# Reviewing a minibinder against tail completion protein gp17

The binding site on tail completion protein gp17 from *Pigmentiphaga litoralis* posed a problem of mixed chemistry. Its helices presented a nonpolar patch bordered by acidic side chains and an arginine, so a binder had to cover the patch while accommodating charges that are costly to remove from water.

Target sequence, which may be one domain of the protein: MTIEKDILTTLTAGLGAFVGDRVFVDGAPAGTQTPYVVFTQVGGATFGFLESKAPDKKNGRFQVNAWADTRLAVAPIGRLIEDVLVESPALRATVLTGVSSANNDGVDLHGTQQDFSIWFAS

Starting minibinder, 70 residues: QPSSREERRERLRALRRQIRRLERFIEQVNREGDDDDDDEEDRRAPRRLVDAARGFAARLRRLLRRLRSQ

A model of the two together, with the target as the first chain:
Amino acid sequence: MTIEKDILTTLTAGLGAFVGDRVFVDGAPAGTQTPYVVFTQVGGATFGFLESKAPDKKNGRFQVNAWADTRLAVAPIGRLIEDVLVESPALRATVLTGVSSANNDGVDLHGTQQDFSIWFAS
Amino acid sequence: QPSSREERRERLRALRRQIRRLERFIEQVNREGDDDDDDEEDRRAPRRLVDAARGFAARLRRLLRRLRSQ
């Protein structure tokens, strides 16, 4: 699970002033204090090379959400997530979508959503 | 030794990037908070975020100065 650790480390370092250690893979525990960040792999592909060797890198599509009590609080966090991931020398994430609103039906939280392409060693 | 110097340069670049990101964050939150349609309750969380960002940027600026003086 090294890529998830790398993403977790990168987001915690860039956003820790706002979210502390509340960066989660796949889902946050019930009752987690806002603001917090969740990411999950929603896709990815393994590429073959023309040579007979297997590729030494994999591509993953990662969906990243931020959650907060108000739109005014969550929107700048969503934009900061993009900068943190894209500017990371370790991840060098590529943006796949713009930052969009996310809803959490049945819970009064405001969210952002954005997908990234990240290459990592398998 | 080139790899040791490159590690130091990368650390300095990382700090500068993070400080710049925090400065942009503060500017964006302040710009959006100037919208007069928001009530006071909606503005408390963004204000706390700005205060946290300012504190963090100040700590990073101090670290940057220490690393540059070594």

All structures and outcomes described here were computed, and none was measured.

In the starting model, Leu22, Phe25 and Val29 on the binder's first helix and Leu49 and Ala53 on its second covered the patch around target Phe18, Pro76, Ile77 and Leu80. At the border, binder Arg21 and Arg24 faced target Asp83 and Glu87, while binder Gln28 and Glu32 met target Arg79. Each trial was built on and compared with the current lead, initially this design.

## Trial 1: Arg21Tyr/Arg24Gln/Asp42Ile

Arg21Tyr/Arg24Gln/Asp42Ile ranked far worse. Both binder arginines had formed salt bridges to target Glu87, and Arg24 another to target Asp83, whereas binder Asp42 only grazed the target. The variant could not be placed reliably. Losing positive charge opposite the acids was a plausible cause, though no substitution was isolated.

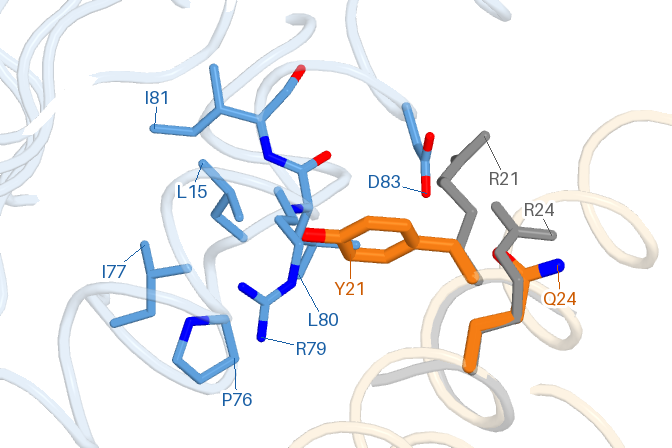
Arg21Tyr/Arg24Gln overlaid on the earlier pose, with old side chains gray, new ones orange and target residues, including Arg79, Leu80 and Asp83, blue. The close-ups each come from a single predicted structure, whose polar contacts are dashed; the description keeps to bonds found in a majority of the models.

## Trial 2: Ala45Ile

Ala45Ile brought a large predicted loss. The alanine, on the binder's second helix, had made only glancing contact with target Thr70 and Ala73, and the variant gave no dependable complex. A bulkier, β-branched side chain may have crowded this spot or suited the helix less well.

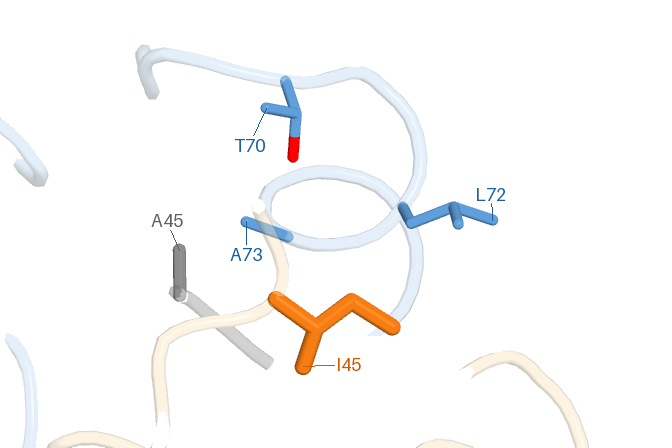
Ala45Ile beside target Thr70, Leu72 and Ala73.

## Trial 3: Gln18Thr/Arg21Ile/Asp38Asn

Gln18Thr/Arg21Ile/Asp38Asn was predicted to impair binding severely. Binder Gln18 had hydrogen-bonded to the backbone of target Ala13, and binder Arg21 had lain across target Leu80, Asp83 and Val84 while pairing with Glu87. Asp38, in a binder loop, had no lasting contact. Threonine has less reach than glutamine and isoleucine has no polar tip, but with the new placement uncertain, these remained only possible explanations.

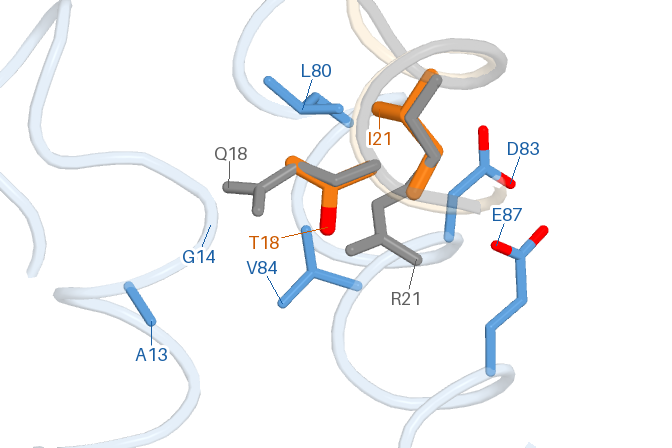
Gln18Thr/Arg21Ile overlaid on the earlier pose, near target Ala13, Leu80, Asp83, Val84 and Glu87.

## Trial 4: Leu49Glu

The Leu49Glu variant was expected to be a much weaker binder. The leucine had nestled against target Phe18, Ala73 and Ile77, and without it the model found no convincing arrangement. Glutamate would put a charge among nonpolar groups, probably paying to shed water with no partner to compensate.

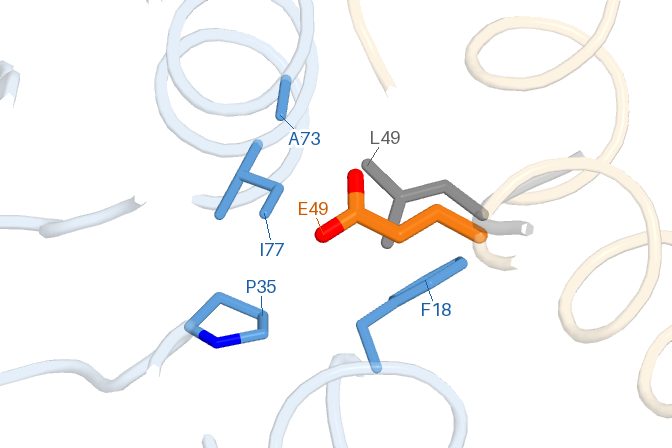
Leu49Glu overlaid on the earlier pose, among target Phe18, Ala73 and Ile77.

## Trial 5: Asp38Glu/Leu49Arg

With Asp38Glu/Leu49Arg, the modelled interface deteriorated sharply, and no new contacts could be trusted. The loop substitution was conservative and involved no stable target contact, making binder Arg49 the likelier cause. Together with the preceding trial, this suggested that the patch around target Phe18 disfavored either charge there.

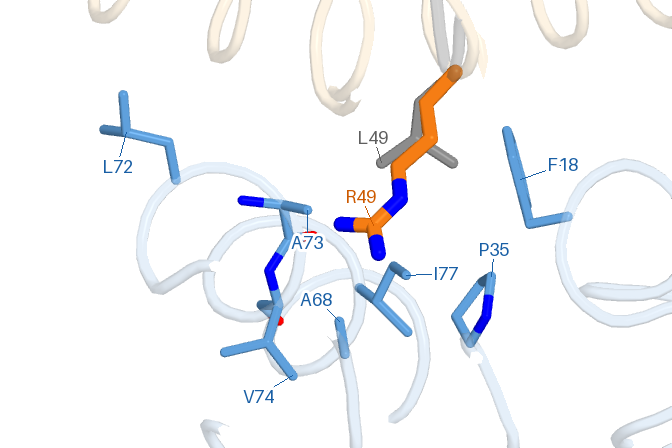
Leu49Arg overlaid on the earlier pose, with target Phe18, Leu72, Ala73 and Ile77.

## Trial 6: Arg24Val

Arg24Val ranked far below the current lead. This first-helix arginine had bridged target Asp83 and Glu87, and replacing it alone left the binder without a well-defined position. Short, neutral valine could supply neither salt bridge, which pointed to those charge pairs as an anchor.

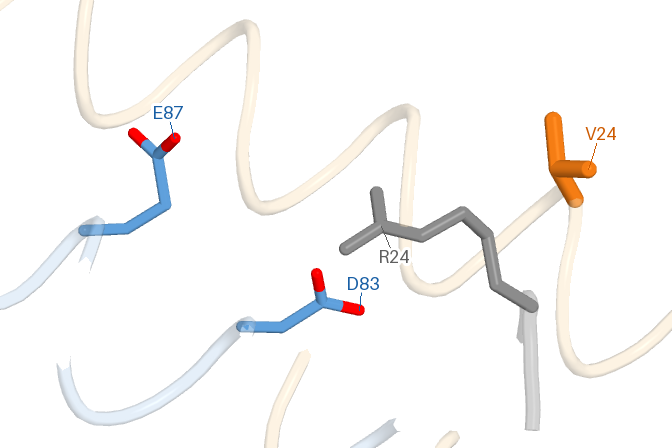
Arg24Val opposite target Asp83 and Glu87.

## Trial 7: Arg21Thr/Glu32Asp

A large predicted loss followed Arg21Thr/Glu32Asp. Binder Arg21 had paired with target Glu87, and binder Glu32 with target Arg79. Both replacements were shorter and may have failed to reach across, but the resulting complex was too uncertain to show which mattered.

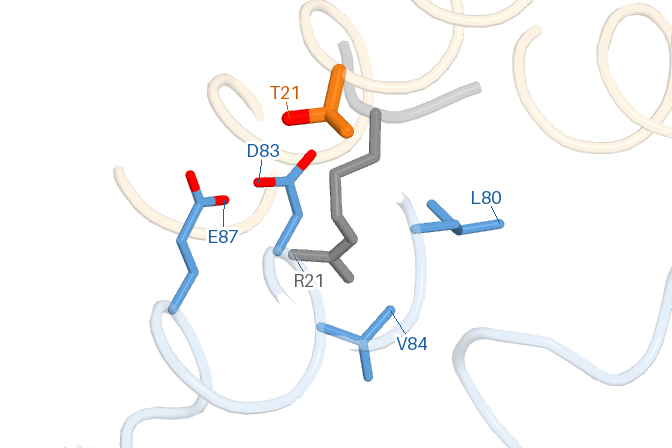
Arg21Thr near target Leu80, Asp83, Val84 and Glu87.

## Trial 8: Arg21His/Phe25Asp/Leu49Met

Arg21His/Phe25Asp/Leu49Met ranked much worse and yielded no reliable binding geometry. Binder Phe25 had occupied the middle of the interface, against target Phe18, Pro76, Ile77 and Leu80. Exchanging that ring for a small acid looked the most damaging change, although the other two also altered contacting residues.

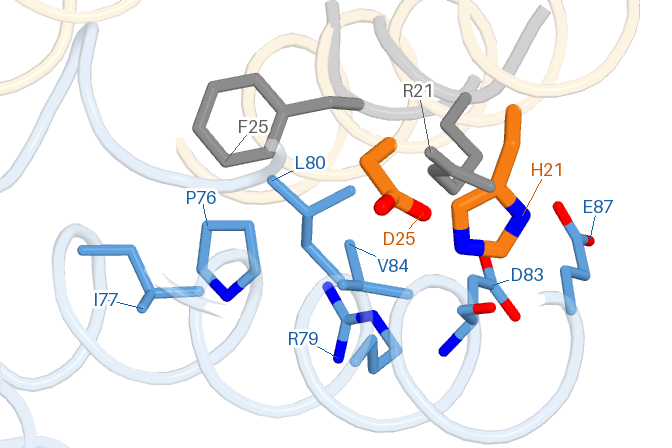
Arg21His/Phe25Asp overlaid on the earlier pose, facing target Pro76, Ile77, Leu80, Asp83 and Glu87.

## Trial 9: Glu32Ile/Asp42Gly/Leu49Ala

Glu32Ile/Asp42Gly/Leu49Ala was expected to weaken binding greatly, and its placement was unresolved. Alanine would cover less of target Phe18, Ala73 and Ile77 than leucine had, isoleucine could not keep the salt bridge to target Arg79, and glycine might loosen the binder's second helix. Any of these could have contributed.

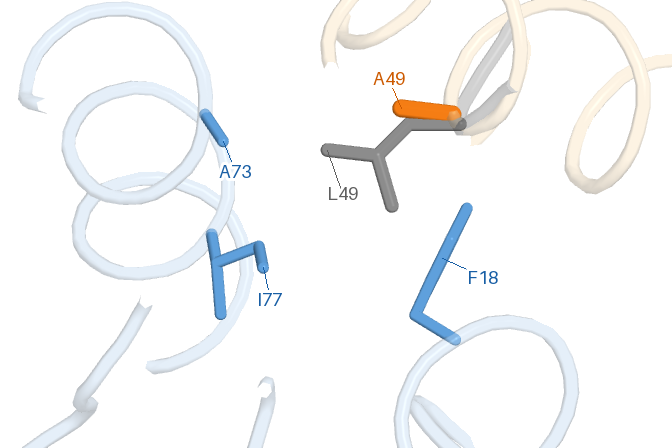
Leu49Ala overlaid on the earlier pose, beside target Phe18, Ala73 and Ile77.

## Trial 10: Gln18Trp/Arg24His

The modelled interface deteriorated markedly with Gln18Trp/Arg24His, leaving no credible docked structure. A bulky ring replaced the amide that had bonded to target Ala13, and mostly neutral histidine replaced the partner of target Asp83 and Glu87. Given Arg24Val, losing the arginine might have sufficed, so tryptophan's own effect stayed unknown.

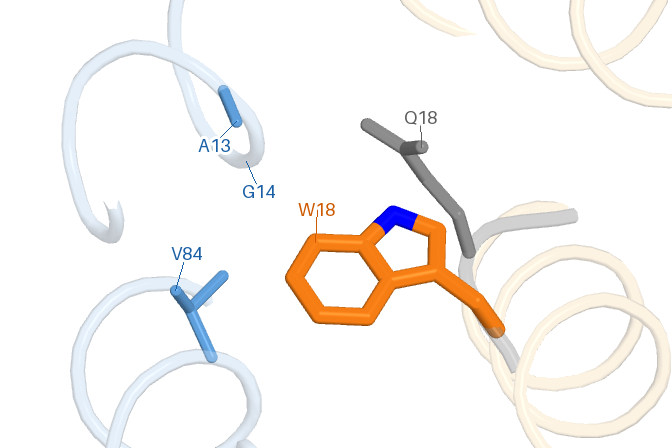
Gln18Trp near target Ala13, Gly14 and Val84.

## Trial 11: Glu32Gln

Glu32Gln ranked better and became the current lead. The first-helix residue gave up its salt bridge to target Arg79, instead resting against target Leu72 and hydrogen-bonding to its backbone. Unlike a carboxylate, an amide can donate a hydrogen bond, which may explain the preference. The gain came even though binder Gln18 lost its bond to target Ala13.

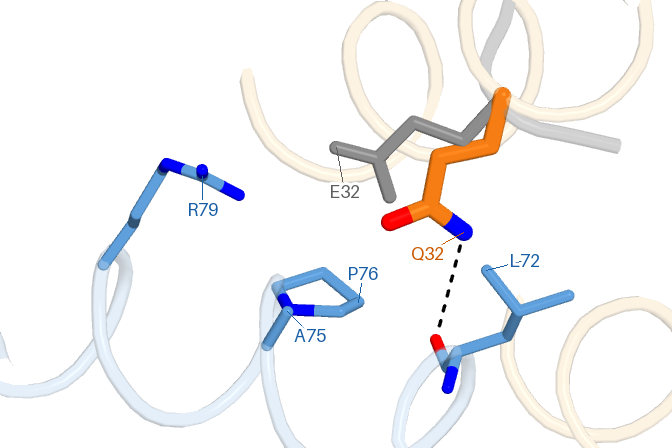
Glu32Gln with target Leu72, Ala75, Pro76 and Arg79.

## Trial 12: Phe56Tyr

Phe56Tyr left the ranking essentially unchanged and was not kept. Either ring, on the binder's second helix, leaned on target Ala17, and the added hydroxyl found no partner on the target.

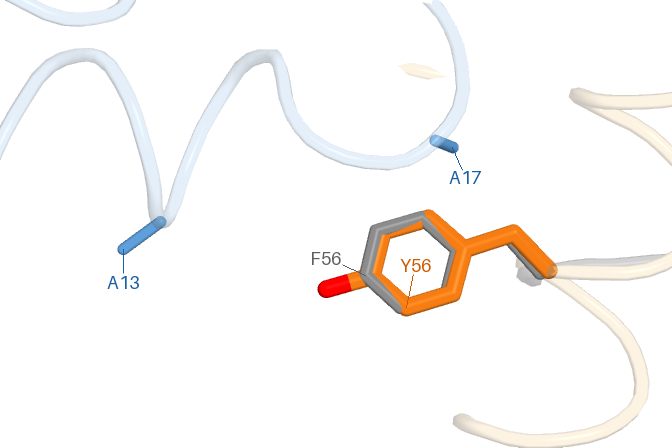
Phe56Tyr beside target Ala13 and Ala17.

## Trial 13: Gln1His/Arg21Gln

Gln1His/Arg21Gln was predicted to improve binding, and both substitutions were carried forward. Binder position 21 lost its contact with target Leu80 but stayed against Asp83 and Val84. It exchanged the salt bridge to target Glu87 for a hydrogen bond and added one to the backbone of Asp83. Binder Arg17 also gained contact with target Glu87, and binder Gln18 switched its backbone partner from target Gly14 back to Ala13.

Binder position 1 made no persistent contact in either form, so Gln21 was the likelier contributor, though it was not tested alone. Its flexible amide may have offered a geometry that tyrosine, isoleucine, threonine and histidine lacked, but each of those had come with other interface changes.

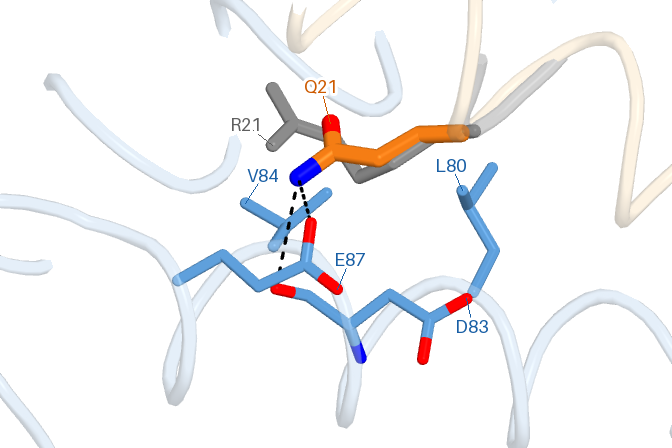
Arg21Gln facing target Leu80, Asp83, Val84 and Glu87.

## Trial 14: Asp42Phe

Asp42Phe produced a large predicted loss. The second-helix aspartate had merely brushed target Thr70 and Leu72, yet the variant had no trustworthy placement. Such light contacts did not explain the result; crowding or a disturbance of the binder's own helix was possible.

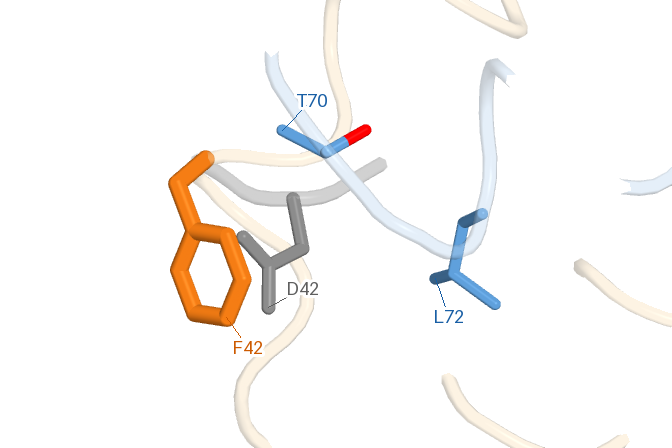
Asp42Phe overlaid on the earlier pose, near target Thr70 and Leu72.

## Trial 15: Gln32Tyr/Ala52Gly

Gln32Tyr/Ala52Gly ranked worse than the current lead. Tyrosine settled against target Pro76, abandoning glutamine's packing and hydrogen bond at target Leu72. Glycine removed the methyl group with which binder Ala52 touched target Phe18 in the current lead. Either loss could have accounted for the decline.

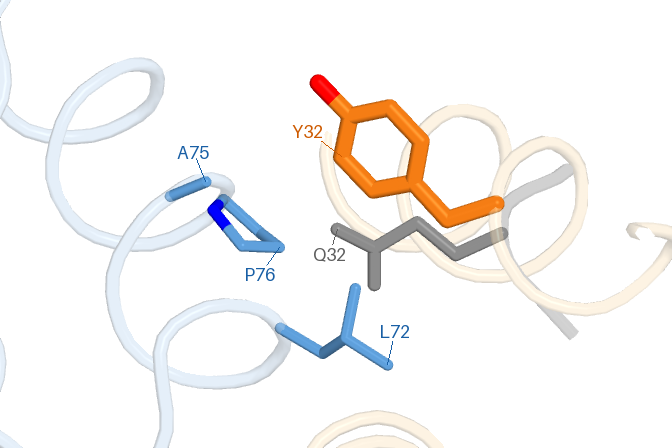
Gln32Tyr beside target Leu72, Ala75 and Pro76.

## Trial 16: Arg17Ala/Phe56Val

The Arg17Ala/Phe56Val variant was expected to be a far weaker binder. Alanine lost the arginine's contacts with target Glu87 and Pro89. Valine still touched target Ala17, but nearby binder Ala52 no longer met target Phe18. Coverage thus shrank on both binder helices, and the two effects could not be separated.

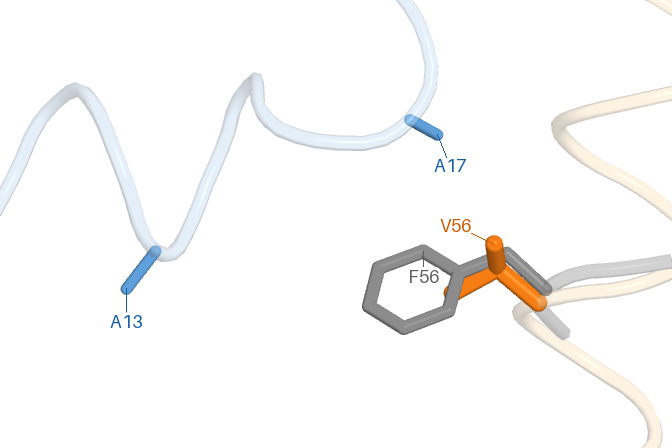
Phe56Val near target Ala13 and Ala17.

## Trial 17: Leu15Ile/Gln28Ser/Phe56Glu

The modelled interface improved with Leu15Ile/Gln28Ser/Phe56Glu, which became the current lead. Binder Gln28 had by then been lying against target Pro76 and Arg79. Serine instead hydrogen-bonded to Arg79, and binder Gln32 gained a bond to the same arginine, perhaps because its smaller neighbor left room. Binder Glu56 kept the contact with target Ala17, suggesting that a ring was unnecessary there, while binder position 15 had no regular target contact before or after. No single substitution could be credited.

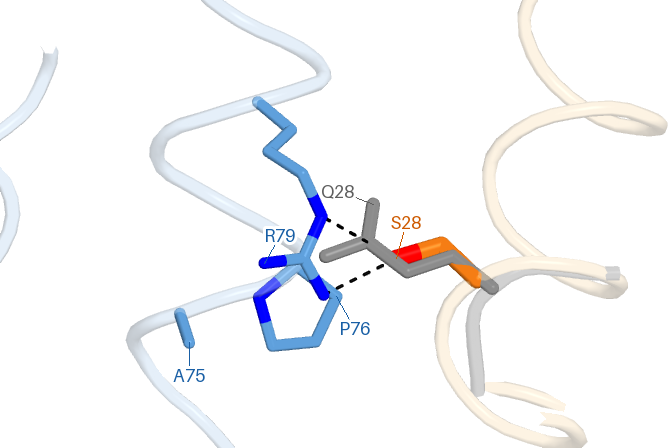
Gln28Ser with target Ala75, Pro76 and Arg79.

## The resulting design

The best design carried Gln1His/Leu15Ile/Arg21Gln/Gln28Ser/Glu32Gln/Phe56Glu. It ranked far better than the start, and its interface was predicted with confidence.

Final sequence: HPSSREERRERLRAIRRQIRQLERFIESVNRQGDDDDDDEEDRRAPRRLVDAARGEAARLRRLLRRLRSQ

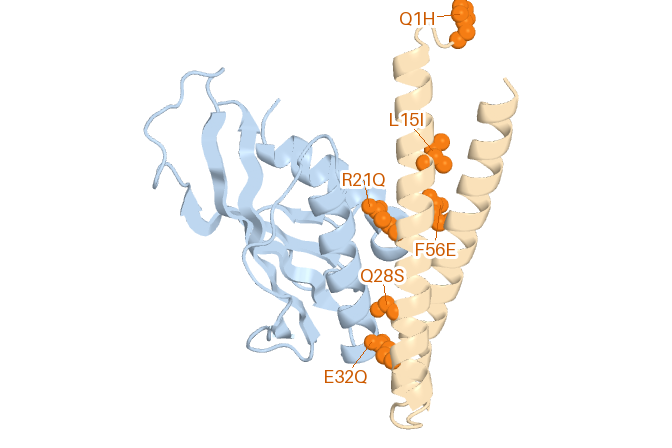
The whole final complex, with the target pale blue, the binder pale orange and side chains differing from the start as orange spheres.

## What this target wants from a binder

The predictions favored a nonpolar center, with binder Phe25 and Leu49 over target Phe18 and Ile77, supported by binder Leu22, Val29, Pro46, Ala52 and Ala53. Of these, only Leu49 was tested alone.

At the border, they favored binder Arg24 pairing with target Asp83 and Glu87, and possibly the long binder Arg17 reaching target Pro89. Neutral hydrogen-bonding groups suited other border positions: binder Gln32 at target Leu72 and Arg79 and, on evidence from combined substitutions, binder Gln21 at the acids and Ser28 at the arginine. Binder position 56 accommodated an aromatic or acidic side chain.

The predictions argued against charge in the center, loss of binder Arg24, and bulky nonpolar side chains at binder positions 42 and 45, where light contact with the target did not mean freedom to substitute.